Interviewer: A methionine on a helix stands out at this site, a greasy side chain in a neighborhood of loops, strands and charges. The target is a DUF1330 domain-containing protein from Alphaproteobacteria, possibly just one domain of it.

Target sequence: MPKGYIIGHLNIQNMEAFRVGYASKVGDLVSEVGGKFLVRGGNVAYREGDKADLDVVAEFPDIGTAEAFLASDSYKAIEPARKENTTGLFKLVEGV

Starting minibinder: SKESEDLYELLEQLFKGFKSDYEELAEEAKERGLDKEFKELKEEFEKFKKMIDEADPEDEEDIEELEKVFSKLLKLRDELEAVLEENR

This is the structural model for those sequences.
């Protein structure tokens, strides 16, 4: 089954609010459904186009699992802290 | 604690990405003769670099102070980018 990927390129508007409400909590939630981060920040060795403060790639067992995760009550509880305190790209993409 | 160690790791990764932005801005400021405008960002960057090297990942106060300085780095970077956009 193709994996599911949450891919994000985020600019952080309020670091403390983003950290407290979202970043400190999302890792455990991703792990609970069998997902893992492949990228969560890190050195940008090459870039064309706009920059981002934080690049993320989270891998899930399949896209259905990732869809259910984003729809879950647990994720919805922390989602506002990301949306309100970051800008940028955030998408769910099916892998090959 | 696990929470402070997780925040330390996040800040370390964010800083790795920030270094790329910093290096680009340093070069552009030098090319455009804006060393004075770059000075505060440079000072805070070196401050953060020393602090993260010396921080105890389990000490919540160390990690909270790191976050405060990183927030300032983001602000100073955005301010300098605005200056560069105005003069293009």
């Amino acid at each position: 089954m193709p994996k599911g990927y949450i891919i994000g390129h985020l600019n952080i508007q309020n670091m403390e609010a983003f950290r407290v409400g979202y970043a400190s909590k999302v890792g455990d939630l991703v792990s609970e459904v069998g997902g893992k981060f492949l990228v969560r920040g890190g050195n940008v060795a090459y870039r064309e186009g706009d920059k981002a403060d934080l690049d993320v790639v989270a891998e899930f067992p399949d896209i259905g699992t990732a869809e259910a995760f984003l729809a879950s009550d647990s994720y919805k509880a922390i989602e506002p802290a990301r949306k309100e305190n970051t800008t940028g790209l955030f998408k769910l993409v099916e892998g090959v | 604690s696990k929470e402070s160690e997780d925040l330390y790791e996040l800040l370390e990764q964010l800083f790795k990405g920030f270094k790329s932005d910093y290096e680009e801005l340093a070069e552009e400021a030098k090319e455009r003769g804006l060393d004075k405008e770059f000075k505060e960002l440079k000072e805070e960057f070196e401050k953060f670099k020393k602090m993260i090297d010396e921080a105890d990942p389990e000490d919540e106060e160390d990690i909270e102070e790191l976050e405060k300085v990183f927030s300032k780095l983001l602000k100073l970077r955005d301010e300098l980018e605005a200056v560069l956009e105005e003069n293009r």

How do the two meet?

Designer: Every structure and effect on binding here is predicted by computation, and none is measured. That methionine is the target's M15, which forms a hydrophobic patch with I12 and L54. The binder's first helix lies across the patch and along the target loop containing G42, while its third helix forms salt bridges with the target's R19, K51 and D53.

Interviewer: Take L14R in the binder. The leucine rests against the target's I12, M15 and L54. What does arginine do?

Designer: It brings a large predicted loss, and the binder no longer docks with any confidence. A charge is probably too costly to bury among those nonpolar side chains.

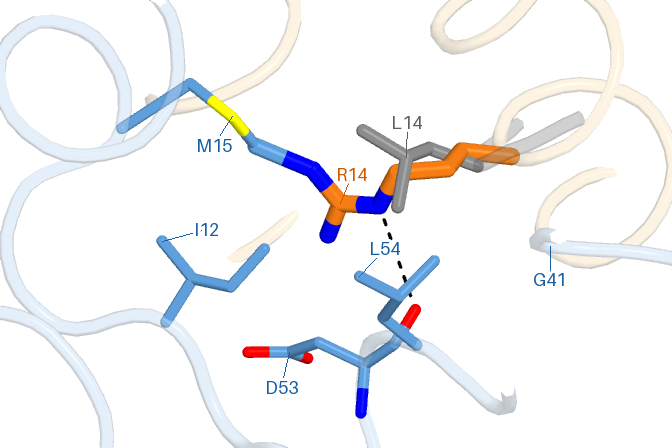
L14R beside the target's I12, M15 and L54, with the old side chain gray, the new one orange and the target blue. Dashes in these pictures mark polar contacts in a single prediction; some don't hold up in repeat predictions, and the text doesn't count them.

Interviewer: What about F70V? That third-helix phenylalanine has no consistent contact with the target.

Designer: The variant scores far below the start, with no reliable binding mode. Contacts don't explain this, though the ring may support the binder's own helix packing.

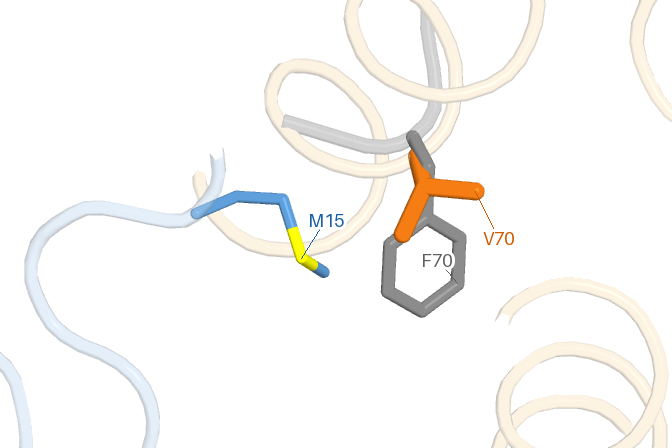
F70V with the target's M15.

Interviewer: And L10T, where the leucine only grazes the target's M15, R19 and A23?

Designer: Predicted binding is much weaker, and the binder's placement becomes uncertain. Threonine is shorter, more polar and less comfortable in a helix, and any of those could matter.

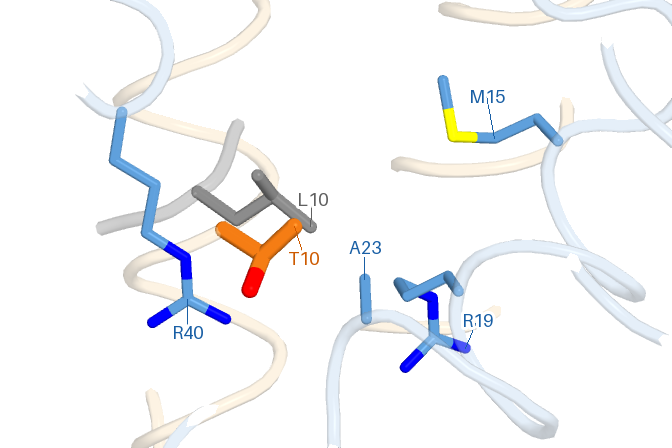
L10T near the target's M15, R19 and A23.

Interviewer: L10E/D21R changes that same leucine along with D21, which lies against the target's K51 and near the like charge of its D53.

Designer: The pair comes out far behind in the prediction, without a dependable complex. Glutamate may be unwelcome beside the hydrophobic patch, but I can't separate its effect from the arginine's.

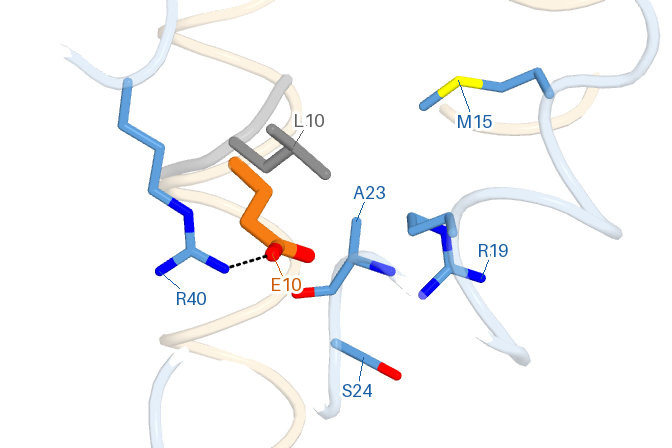
L10E near the target's M15, R19, A23 and R40.

Interviewer: How does L10V/D21Y fare at those two positions?

Designer: It also scores far below the start and yields no trustworthy docking. Valine is nonpolar, so position 10 may need reach as well, although the tyrosine could share the blame.

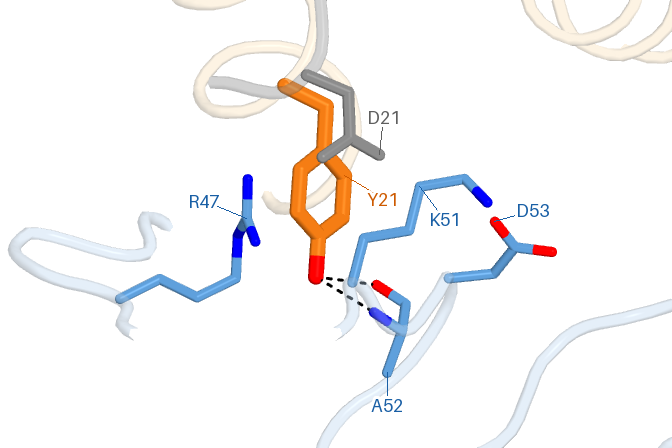
D21Y among the target's R47, K51, A52 and D53.

Interviewer: In S20F, the binder's serine just brushes the target's V44. What follows?

Designer: The modelled interface improves, making this the best design so far. The ring settles against the target's V44, Y46 and R47, probably covering surface that serine leaves open. The binder's D21 also trades its contact with the target's K51 for a salt bridge to R47.

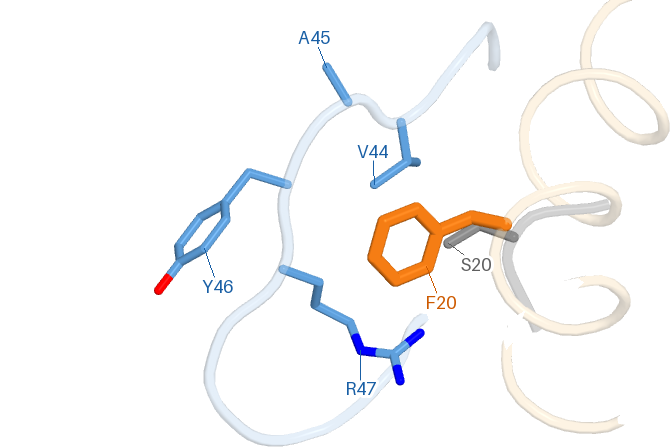
S20F beside the target's V44, A45, Y46 and R47.

Interviewer: On that background comes L10F/D21N. The leucine now contacts the target's M15, and the aspartate has that bridge to R47.

Designer: This is a predicted gain, and both substitutions are carried forward. F10 spreads across the target's M15, R19, A23 and L54, while N21 gives up the bridge and lies against K51. The binder's L74 also reaches the target's I12. Fuller coverage of the patch and one less negative charge near the target's D53 are both plausible reasons, and neither is isolated.

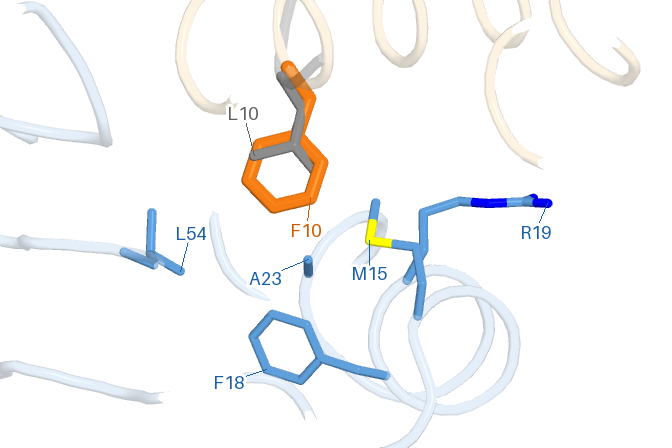
L10F with the target's M15, F18, R19, A23 and L54.

Interviewer: Consider Q13H/L14Y. The binder's Q13 sits against the target's G41 and makes a backbone hydrogen bond with G42, and L14 is on the hydrophobic patch.

Designer: The variant falls far behind the best design so far in the prediction. H13 keeps the glutamine's contacts and adds a hydrogen bond to the target's R40 backbone, while Y14 bonds to its D53 and the backbone of I12. However, the binder's F10 loses the target's L54, and L74 loses I12. The tyrosine may crowd its neighbors, though the histidine could contribute. Extra hydrogen bonds don't guarantee a better fit.

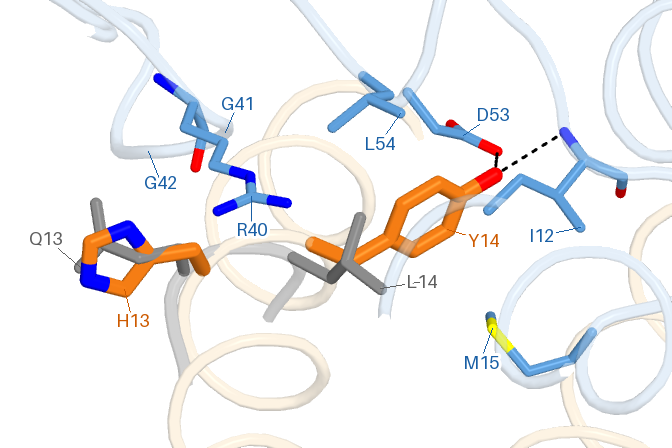
Q13H/L14Y with the target's I12, M15, R40, G42, D53 and L54.

Interviewer: What if L14G removes the side chain that meets the target's I12, M15 and L54?

Designer: The modelled interface deteriorates sharply. Glycine makes only glancing contact with the target's D53, and the binder's F10 again loses L54. It likely leaves a hollow and loosens the helix. Together with the arginine and tyrosine variants, this suggests the spot suits a medium-sized nonpolar residue.

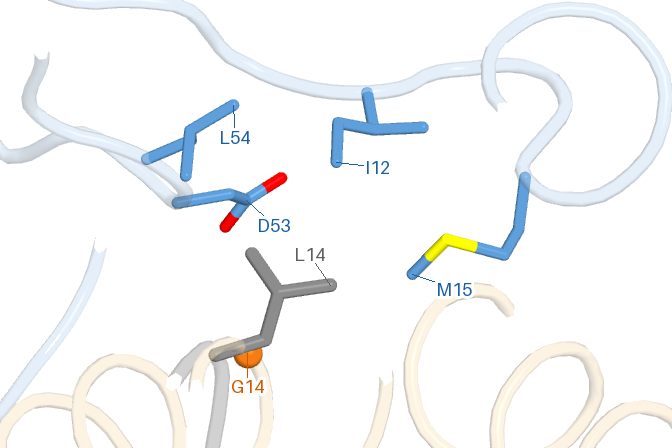
L14G with the target's I12, M15, D53 and L54.

Interviewer: F10Y adds a hydroxyl to the ring that covers the target's M15, R19, A23 and L54. How does that go?

Designer: Predicted binding is weaker. Tyrosine keeps R19 and A23 but leaves M15 and L54, although the binder's F70 and S71 now touch that methionine. I infer that the polar tip shifts the ring away from the greasiest part of the site.

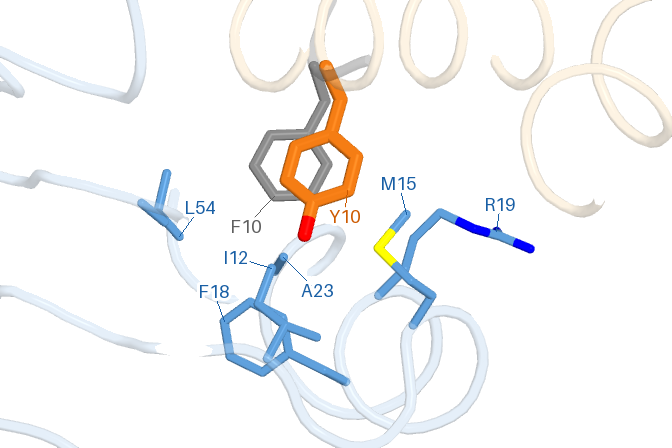
F10Y with the target's M15, R19, A23 and L54.

Interviewer: And K16T, where the binder's lysine lies along the target's G42 and N43?

Designer: It scores below the best design so far. Threonine touches the same residues, so the local contacts offer little explanation. The binder's F10 slips off the target's R19, and a branched residue may slightly distort the helix.

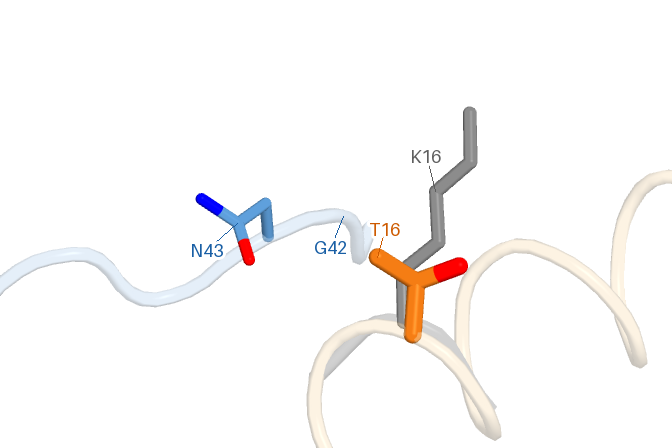
K16T beside the target's G42 and N43.

Interviewer: F20W enlarges the ring that now rests on the target's V44, A45, Y46 and R47. What is the result?

Designer: A predicted loss. Tryptophan retains the other contacts but drops Y46. Since serine also does less well here, phenylalanine seems closest to the shape of this loop surface.

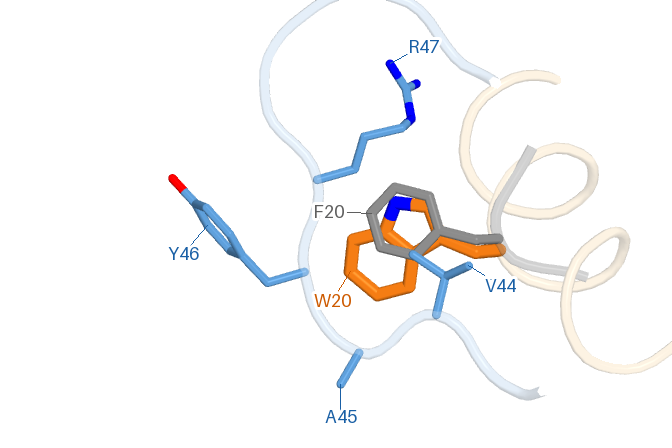
F20W beside the target's V44, A45, Y46 and R47.

Interviewer: Now G17Q/E64L. The binder's G17 has just a backbone hydrogen bond with the target's G42, and E64 has no lasting contact.

Designer: The pair comes out ahead in the prediction and becomes the best design so far. Q17 keeps the backbone bond and extends over the target's V44, D53, L54 and D55. It hydrogen bonds to the backbones of A52 and D55, and to the D55 side chain. L64 merely skims the target's R19. The contacts point to glutamine filling a polar gap, but the two substitutions aren't separated.

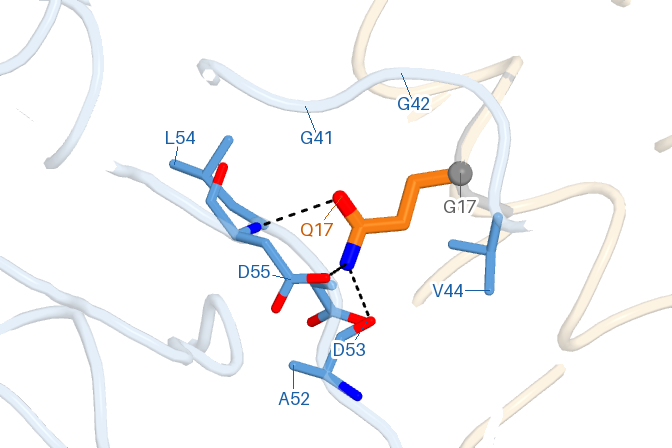
G17Q among the target's G42, V44, A52, D53, L54 and D55.

Interviewer: What happens when Q17D replaces that glutamine, with its bonds to the target's G42, A52 and D55?

Designer: The predicted loss is large. Aspartate keeps the G42 bond and the V44 contact, but loses the other hydrogen bonds and puts a negative charge near the target's D55. It is shorter and lacks the amide's donor group, so lost bonding and repulsion probably combine.

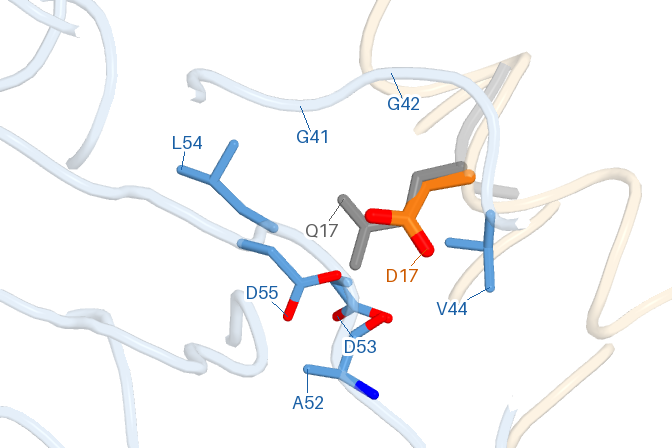
Q17D among the target's G42, V44, A52, D53, L54 and D55.

Interviewer: E27R/D78R swaps two acidic binder residues, neither in regular contact with the target. Does it matter?

Designer: The prediction is essentially unchanged, so neither substitution is kept. R27 makes no stable contact, while R78 hydrogen bonds to the backbone at the target's I12 and Q13. The target's K51 gains contacts with the binder's E24 and L25 but loses packing against R77 and E81, so the changes may cancel.

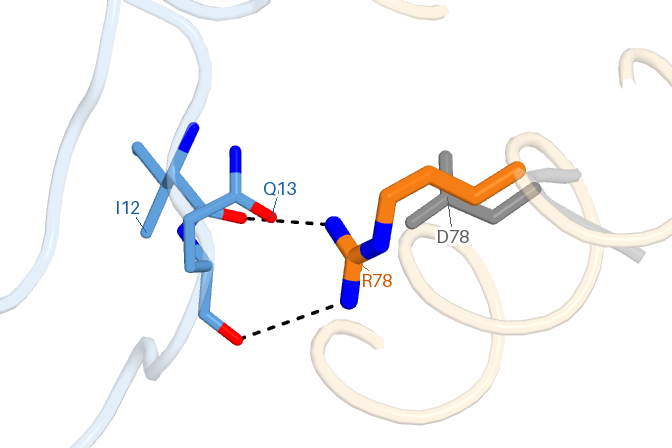
D78R with the target's I12 and Q13.

Interviewer: And D78R/L80V? The binder's L80 doesn't consistently touch the target either.

Designer: It scores about level with the best design so far and isn't carried forward. R78 again bonds to the target's I12 backbone, and V80 stays out of the interface. The binder's L14 loses I12, and packing around the target's K51 thins again. The new bond seems to be another exchange with no net benefit.

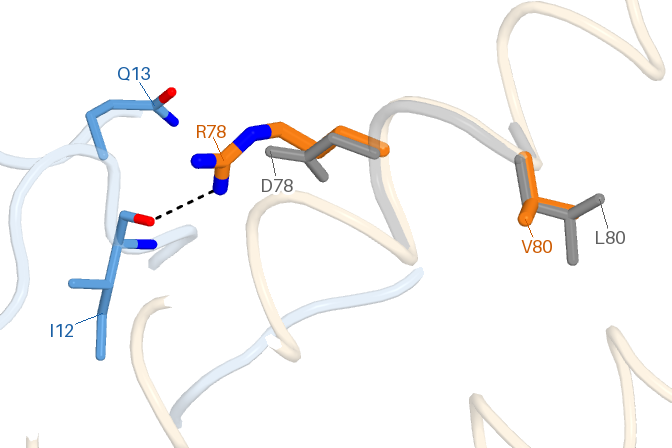
D78R/L80V with the target's I12 and Q13.

Interviewer: Which design is best overall?

Designer: The one carrying L10F/G17Q/S20F/D21N/E64L. It scores far above the start, and its modelled interface is a confident one.

Its sequence: SKESEDLYEFLEQLFKQFKFNYEELAEEAKERGLDKEFKELKEEFEKFKKMIDEADPEDEEDILELEKVFSKLLKLRDELEAVLEENR

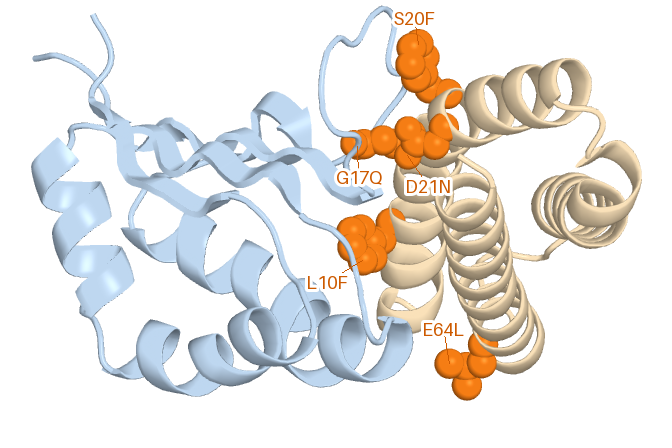
The whole final complex, with the target pale blue, the binder pale orange and the side chains that differ from the start as orange spheres.

Interviewer: So what does this target want from a binder?

Designer: The predictions favor a first helix that covers the target's I12, M15 and L54 with well-fitted nonpolar side chains, phenylalanine at binder position 10 and leucine at 14. They favor another phenylalanine at 20, against the target's V44, Y46 and R47. Between these, binder positions 13 and 17 make backbone bonds with the target's G42, and a long, neutral glutamine at 17 reaches its A52 and D55. Lysine is preferred to threonine at 16, and F70 is worth keeping despite its lack of steady contact. Around the rim, the binder's E24, E67, R77 and E81 pair with the target's R47, R19, D53 and K51 respectively, though none is varied to show its worth.

The predictions disfavor charge, polar groups or shrunken side chains on the hydrophobic patch, tryptophan at binder position 20, and an acid facing the target's D55. They also give little reason to add peripheral hydrogen bonds at the expense of existing packing.